Nanobody variants against a LytR/AlgR family regulator

The nanobody studied here covers a surface made mostly of β-strands on a LytR/AlgR family response regulator transcription factor from Aquimarina. This surface mixes hydrophobic, polar and charged side chains.

Target sequence: MTQNHIFLKESSSTSKILVHIGNEHIAVDINDIIKCEADGNYSLFTASNKSTYLVSKSLKYYEGLLSKKGFFRANRSTLININQIHSIYKKEAITLSNKERIVVSIRNKPKLIELIKSLS

Starting nanobody: EVQLVESGGGLVQPGRSLTLSCAASGFTDYENFSGWYRQAPGKQRELVAAITYGGAVYADSVKGRFTISRDNAKNSIYLQMNSLRPEDTALYYCARIEVSGRGSHYRVWGQGTQVTVSS

Structure prediction before any mutation:
């Protein structure tokens, strides 16, 4: 038996998540996701290639899944990808790479301040 | 200017069918996201059905009874509603995503069409 019996798992492949849409699970690269928005018990993902995905889990679920993967809850309806931030205005608003401006809720301003500190 | 115009609502008896239509104009992308939502008095607006990347999505309460479809030649989406129930009574809205000239995605809503199911 050779040394090759050791099964090596590629760690870099974890940038994808599976989302359920219709009758399929769709692999989505989270690096392509600009934001996720609440839509009742669903979430609407907006990707940089103009695609949108309506997935059958809530924004709270995806906040739990994606917080460890570079996503930030800006307000009650919006979760953003930190890697898609273009600029931050006065610790109160985030401009995304698609030029969209997201207002950060008063509740989440302390977390925005911590985010700014961690990126400086 | 983007517009969405719903039609096809009305008063029907339980068990009957209706087809809702939503005509779109002025959009740069007619194939991204299209959906039907509804709002009953005193309730929050909820998803009914949508066409999104990867296929059609339906609320559990309407699966097997409602069908969303799209006609790209007419820039329209439809909602075929079969086996209607009193709890389907609501104002039905069409929604689409538009992309601005700067790349921003935003949701556009129609004015709504009333569906009332009662004996």
């Amino acid at each position: 038996m050779t040394q090759n019996h050791i099964f090596l798992k590629e760690s870099s492949s974890t940038s994808k998540i599976l989302v359920h849409i219709g009758n399929e699970h769709i692999a989505v690269d989270i690096n392509d996701i600009i934001k996720c928005e609440a839509d009742g018990n669903y979430s609407l993902f907006t990707a940089s290639n103009k695609s949108t995905y309506l997935v059958s889990k809530s924004l709270k679920y995806y906040e739990g899944l994606l917080s460890k993967k570079g996503f930030f809850r800006a307000n009650r309806s919006t979760l953003i990808n930190i890697n898609q931030i273009h600029s931050i205005y006065k610790k109160e608003a985030i401009t995304l790479s698609n030029k969209e401006r997201i207002v950060v809720s008063i509740r989440n301003k302390p977390k925005l301040i911590e985010l700014i500190k961690s990126l400086s | 200017e983007v517009q969405l115009v719903e039609s096809g609502g009305g008063l029907v008896q339980p068990g009957r069918s209706l087809t809702l239509s939503c005509a779109a104009s002025g959009f740069t992308d007619y194939e991204n996201f299209s959906g039907w939502y509804r709002q009953a008095p005193g309730k929050q607006r909820e998803l009914v059905a949508a066409i999104t990347y990867g296929g059609a999505v339906y609320a559990d309460s309407v699966k097997g009874r409602f069908t969303i479809s799209r006609d790209n030649a007419k820039n329209s989406i439809y909602l075929q509603m079969n086996s209607l129930r009193p709890e389907d009574t609501a104002l039905y809205y069409c929604a689409r995503i538009e992309v601005s000239g700067r790349g921003s995605h935003y949701r556009v809503w129609g004015q709504g069409t009333q569906v009332t199911v009662s004996s």

All structures and binding effects are computational estimates that experiments would have to confirm. Residues are numbered sequentially along each chain, without an antibody numbering scheme. Each candidate is built on and compared with the reference, the best design so far.

In the starting model, the binder's CDR1 and CDR2 loops meet target Thr52, while binder Phe33, Leu47 and Val57 cover a patch formed by target Tyr42, Leu44 and Leu54. The binder's framework Tyr37 and CDR3 Arg107 both engage target Asp39.

1. R102W with H105Q, both in CDR3, scores level with the reference, which stays. Binder Trp102 still rests against target Lys99, without arginine's like charge, while binder Gln105 gives up histidine's packing on target Thr46. The effects may cancel, or both may be small.

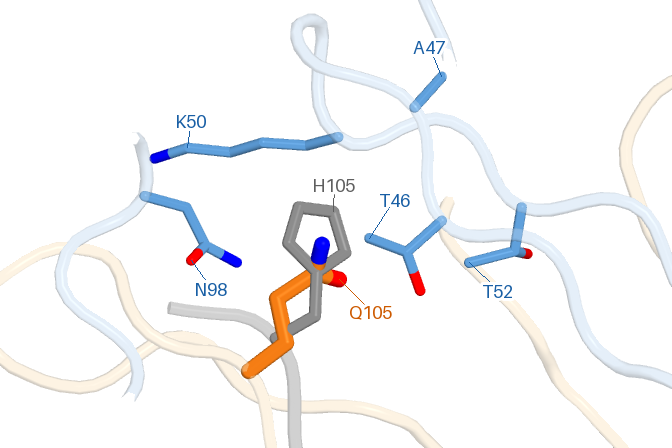
H105Q is shown near target Thr46, Lys50 and Asn98, with the old side chain gray, the new one orange and target residues blue. These views use one predicted model apiece and draw its polar contacts as dashes; the text follows the consensus of the predictions, so the two can differ.

2. T52Q with R107Y weakens the modelled interaction. Binder Gln52 reaches target Ile21, but binder residues 52 and 53 both lose hydrogen bonds to the backbone of target Thr52, suggesting that the longer side chain displaces CDR2. Binder Tyr107 replaces the salt bridge to target Asp39 with a hydrogen bond.

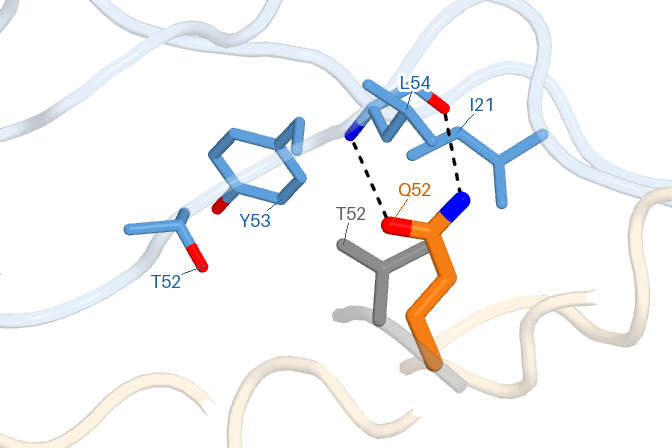
T52Q is shown with target Ile21, Thr52, Tyr53 and Leu54.

3. R102S with R107Y leaves the prediction essentially unchanged and is not kept. Binder Ser102 largely withdraws from target Lys99. Binder Tyr107 hydrogen-bonds to target Asp39 and lies against target Leu44, perhaps offsetting the lost salt bridge. This points to T52Q as the likelier liability in candidate 2.

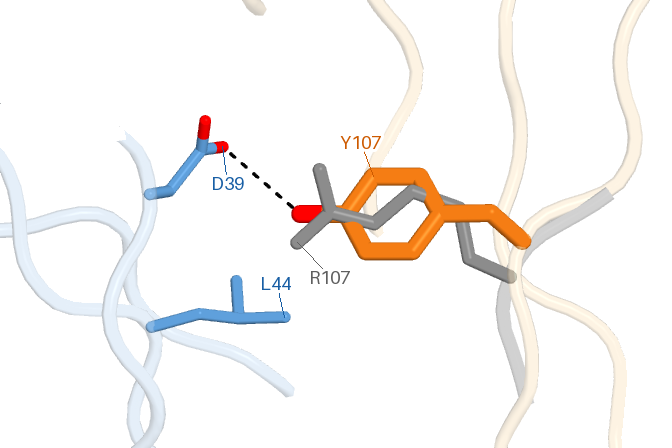
R107Y is shown with target Asp39 and Leu44.

4. G54L, R102T and R107D together score far below the reference. No reliable binding geometry emerges, so any explanation is inference. Binder Asp107 would face the like charge of target Asp39, and binder Leu54 may crowd target Ile21 and Ile26.

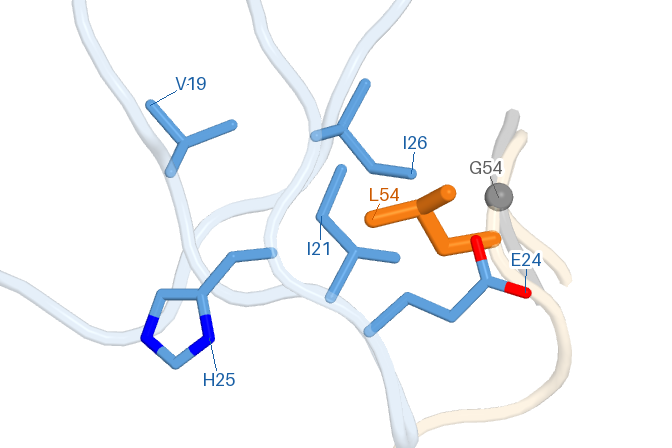
G54L, laid onto the reference pose, is shown with target Ile21, Glu24 and Ile26.

5. N32D with R107K makes the modelled interaction much stronger and becomes the reference. Binder Asp32 uses its backbone to hydrogen-bond to target Lys50 and Thr52, and neighboring binder Glu31 gains contacts with target Thr46 and Thr52. Binder Lys107 preserves the salt bridge to target Asp39. Better seating of CDR1 is a plausible cause, although neither mutation is tested alone.

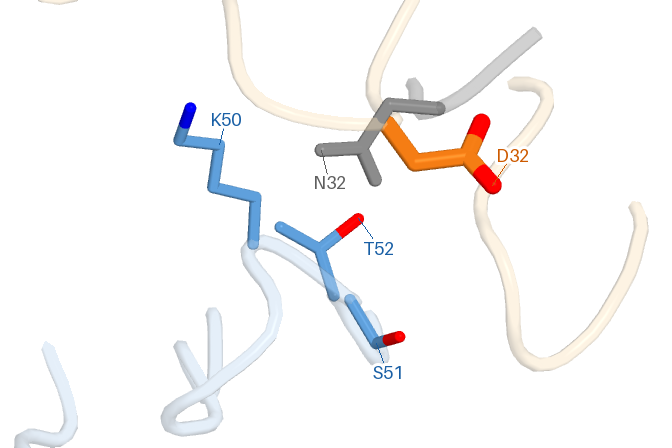
N32D is shown with target Lys50, Ser51 and Thr52.

6. E31D with G54D is strongly disfavored by the calculation, which cannot place the binder with confidence. The shorter binder Asp31 may no longer reach target Thr46. Binder Gly54 had a backbone hydrogen bond to target Thr52, which an added side chain could disturb.

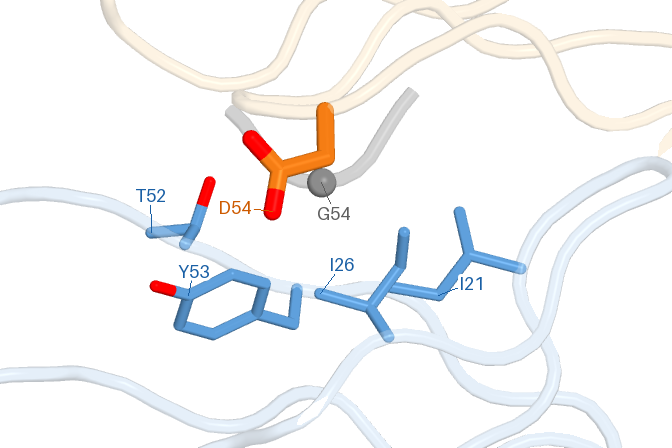
G54D is shown with target Ile21, Ile26, Thr52 and Tyr53.

7. G54S, I97L and G103A score far below the reference and give no dependable complex. Binder Ile97 and Gly103 only grazed the target, whereas binder Gly54 bonded to its backbone. Replacing two glycines may restrict the shapes that CDR2 and CDR3 can adopt.

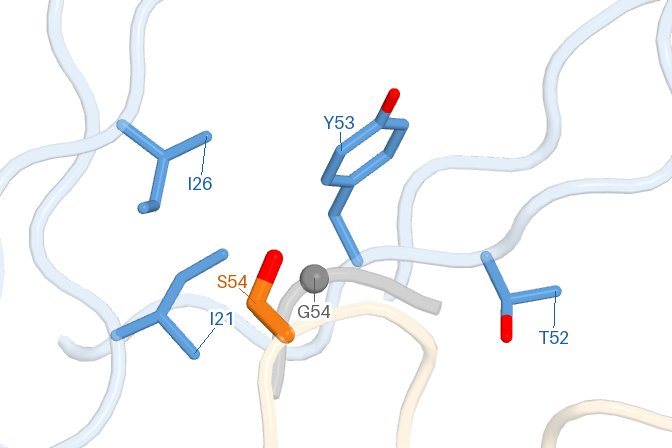
G54S is shown with target Ile21, Ile26, Thr52 and Tyr53.

8. With Y53S and H105Y, the modelled interaction gets weaker. Binder Ser53 keeps the backbone bond to target Thr52 and adds a hydrogen bond to target Ser51. Binder residue 105 moves from target Asn98 and Glu100 onto Thr46 and Lys50. Its larger ring may intrude on CDR1, since binder Glu31 and Asp32 lose their bonds to those same two residues.

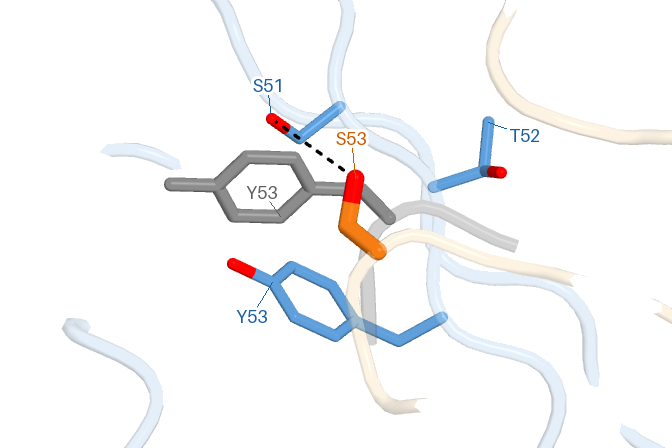
Y53S is shown with target Ser51, Thr52 and Tyr53.

9. D29S, T52A and H105Y are heavily disfavored, leaving the binder's position uncertain. The mutations remove the charge that paired binder Asp29 with target Lys50, trim a side chain lying against target Thr52, and replace the histidine bonded to target Asn98. Any of these could contribute.

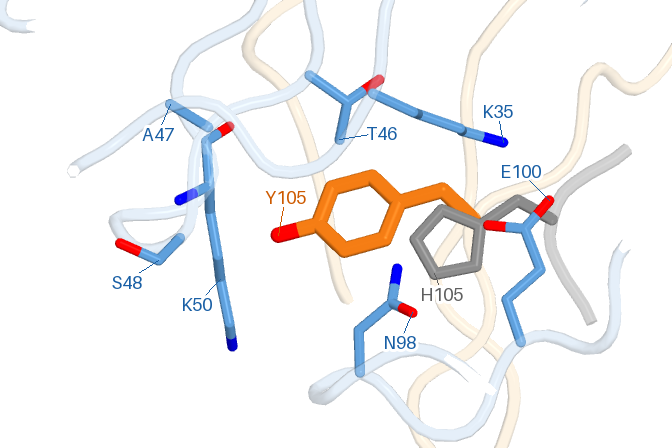
H105Y is shown with target Thr46, Lys50, Asn98 and Glu100.

10. Y53T with G55Y scores below the reference. Binder Tyr55 gains packing against target Ile21, Glu24 and Ile26, but binder Thr53 lacks the backbone bond to target Thr52, and CDR1 loses bonds to target Thr46 and Lys50. The added packing apparently cannot repay those losses.

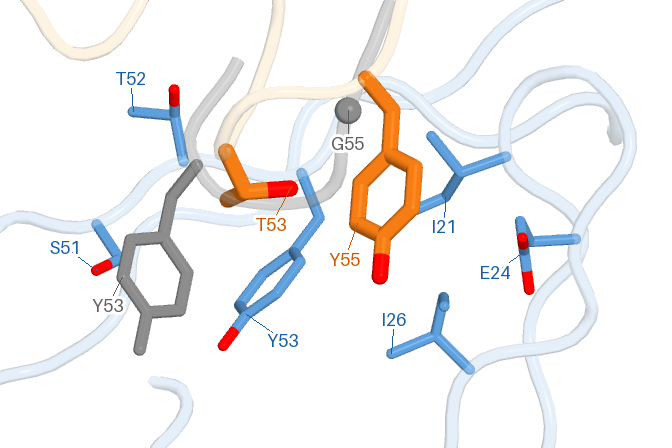
Y53T and G55Y are shown with target Ile21, Glu24, Ile26 and Thr52.

11. E31S, D32N and Y53S weaken the modelled interaction. Binder Ser53 adds a hydrogen bond to the backbone of target Thr52. However, binder Ser31 has no lasting contact, and binder Asn32 bonds to target Lys50 but no longer to Thr52, so the cost probably lies in CDR1.

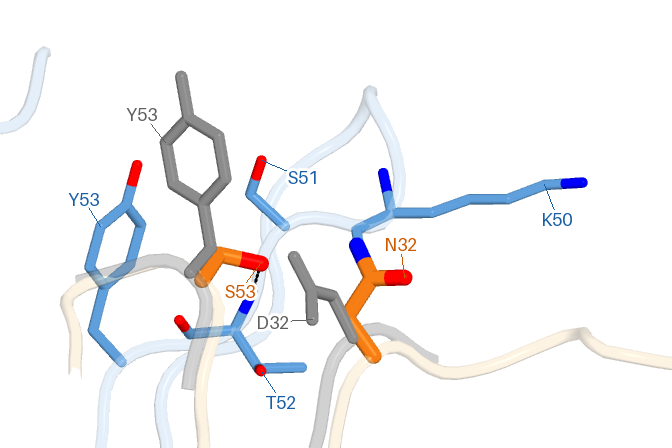
Y53S and D32N are shown with target Lys50 through Tyr53.

12. Y53S with E98D is favored by the calculation and becomes the reference. Binder Ser53 retains tyrosine's contacts along target Ser51 to Tyr53 and adds a hydrogen bond to the backbone of target Thr52. A small hydroxyl side chain seems to suit this strand, a benefit perhaps masked by CDR1 losses in candidates 8 and 11. Binder Asp98 makes no persistent contact, though it could act indirectly.

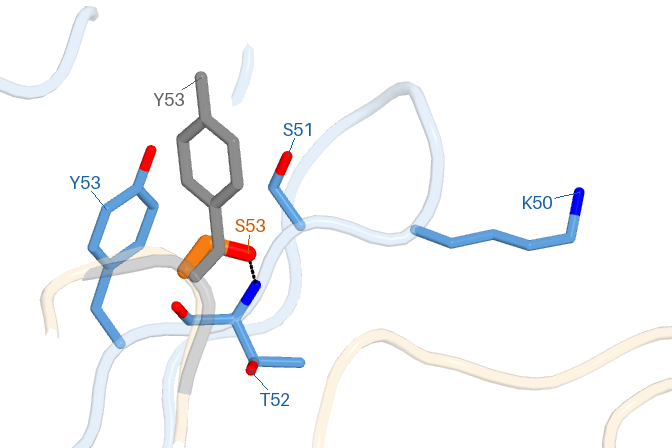
Y53S is shown with target Lys50, Ser51, Thr52 and Tyr53.

13. G54K, G55P and A59W make the modelled interaction much weaker. Binder Lys54 lies against target Ile21, Ile26 and Tyr53, and binder Trp59 against target Tyr42. Yet the glycine's backbone bond to target Thr52 disappears, and binder Leu47 leaves target Leu54. Losing both glycines may distort CDR2.

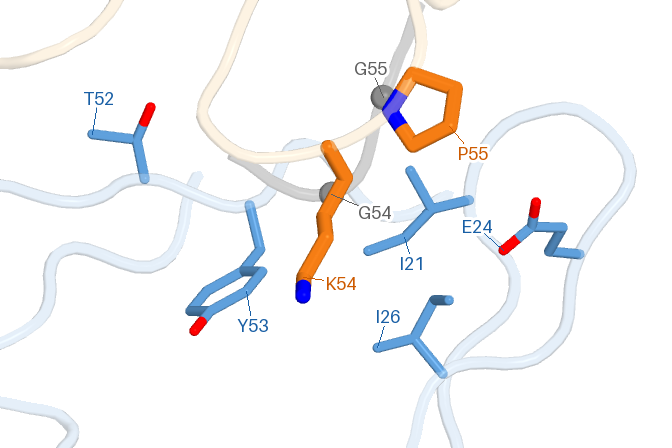
G54K and G55P are shown with target Ile21, Ile26, Thr52 and Tyr53.

14. Y30F with S53I scores far below the reference. Binder Ile53 keeps the packing and backbone pairing but has no hydroxyl for the extra bond to target Thr52. Binder Phe30 makes no stable contact, while nearby Asp29 and Glu31 lose their links to target Lys50 and Thr46. Both loops may share the blame.

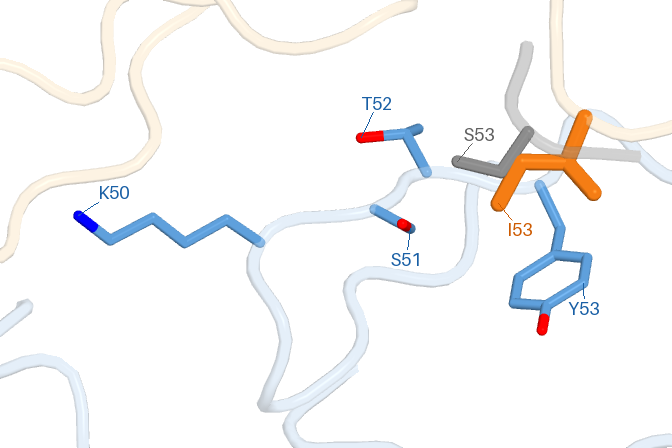
S53I is shown with target Lys50 through Tyr53.

15. Y30I, T52D and A56I are strongly disfavored. Binder Asp52 gains hydrogen bonds along target Thr52 to Leu54, while the two isoleucines make little contact. CDR1 loses bonds to target Thr46 and Lys50, and partly burying a carboxylate may cost more than its new bonds return.

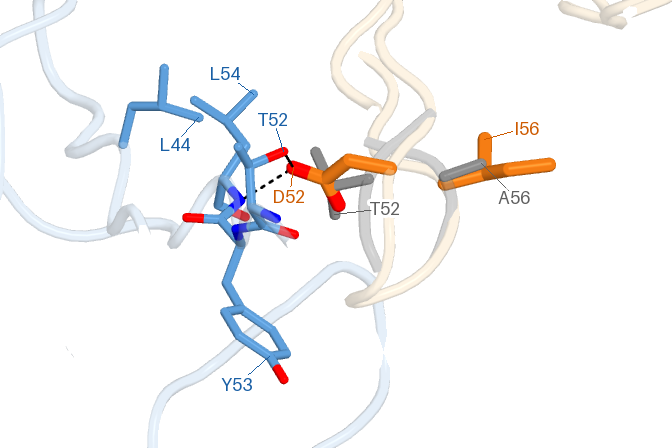
T52D and A56I are shown with target Leu44, Thr52, Tyr53 and Leu54.

16. With E31R, F33D and S53D, the candidate scores far lower and has no trustworthy pose. Binder Phe33 had covered target Leu44, a hydrophobic neighbor poorly suited to aspartate. The other mutations replace residues bonded to target Thr46 and Thr52, so the causes cannot be separated.

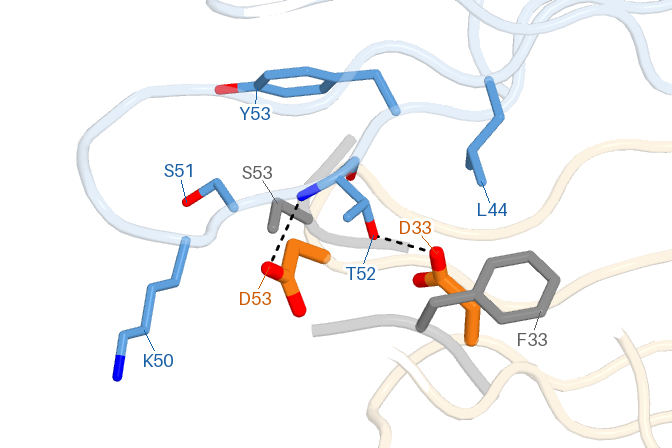
S53D and F33D are shown with target Leu44, Ser51, Thr52 and Tyr53.

17. V57K with H105Y greatly weakens the modelled interaction, and no convincing arrangement is found. Binder Lys57 would put a charge where valine covered target Tyr42 and Leu54. Binder Tyr105 replaces a histidine bonded to target Glu100; every candidate carrying it scores lower, though always alongside other mutations.

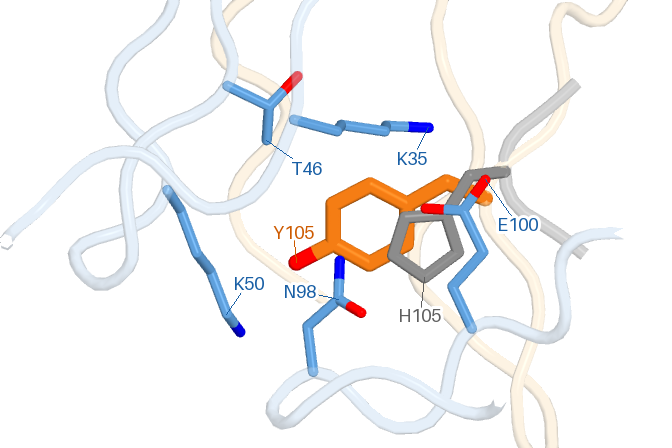
H105Y is shown with target Thr46, Lys50, Asn98 and Glu100.

18. Y58W with K107L falls far below the reference, without a reliable model of the complex. Binder Leu107 can offer target Asp39 neither a salt bridge nor the hydrogen bond that tyrosine supplied in candidate 3. Binder Tyr58 only brushed target Tyr42, but a bulkier tryptophan might also interfere.

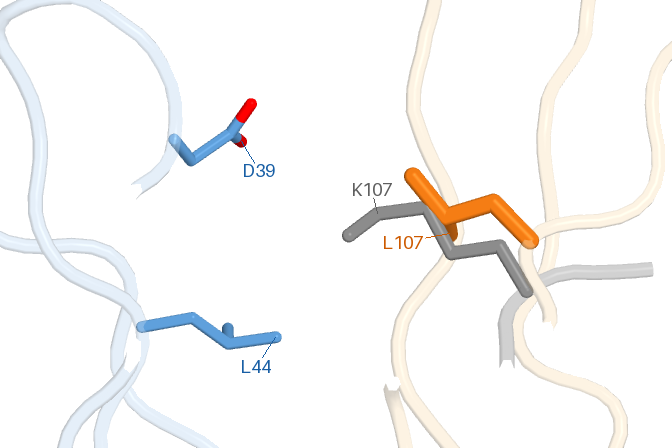
K107L is shown with target Asp39 and Leu44.

19. E31T, V99I and Y106K score above the reference and are kept. Binder Thr31 stays against target Thr52, giving up the bond to target Thr46 but removing a negative charge near target Glu100. Binder Asp32 now packs against target Ser51 and rearranges its hydrogen bonds to target Thr52. Binder Ile99 still meets target Lys50, and binder Lys106 has no steady partner. Reduced repulsion and a better CDR1 fit may explain the gain.

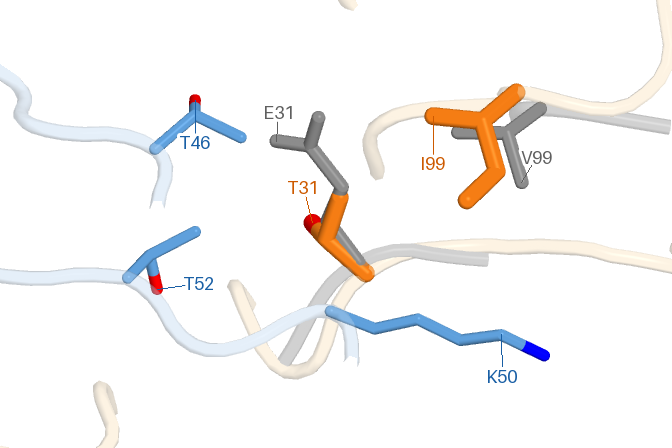
E31T and V99I are shown with target Thr46, Lys50 and Thr52.

Candidate 19 is the best design overall, scoring far above the start with a confidently predicted interface. It carries E31T, N32D, Y53S, E98D, V99I, Y106K and R107K.

Final nanobody: EVQLVESGGGLVQPGRSLTLSCAASGFTDYTDFSGWYRQAPGKQRELVAAITSGGAVYADSVKGRFTISRDNAKNSIYLQMNSLRPEDTALYYCARIDISGRGSHKKVWGQGTQVTVSS

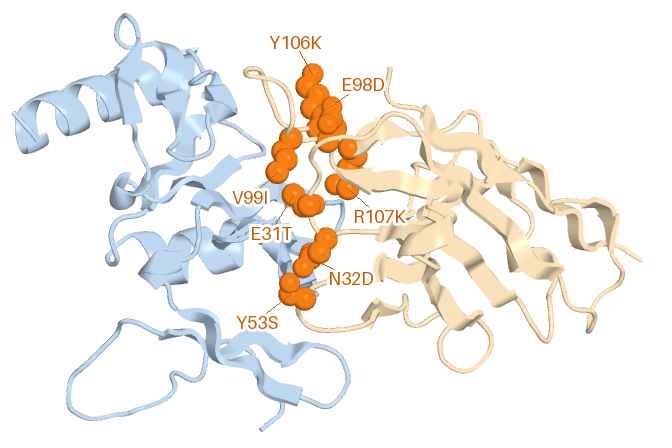
The final complex shows the target in pale blue and the binder in pale orange, with side chains that differ from the start as orange spheres.

For this target, the predictions favor a binder that hydrogen-bonds closely along the strand from target Lys50 to Tyr53. Binder Asp32 and a small, polar Ser53 supply those bonds, supported by compact threonines at binder positions 31 and 52 and a salt bridge from binder Asp29 to target Lys50. Hydrophobic side chains at binder positions 33, 47 and 57 cover target Tyr42, Leu44 and Leu54. Target Asp39 is well served by binder Tyr37 and a positive residue at 107, while binder His105 lies against target Glu100.

The calculation disfavors candidates that replace binder Gly54, put charge on the hydrophobic patch, or place aspartate or leucine at binder position 107 or tyrosine at 105. These warnings come from combined mutations, but they suggest a common lesson: extra contacts seldom compensate for disturbing the hydrogen bonds along the target strand.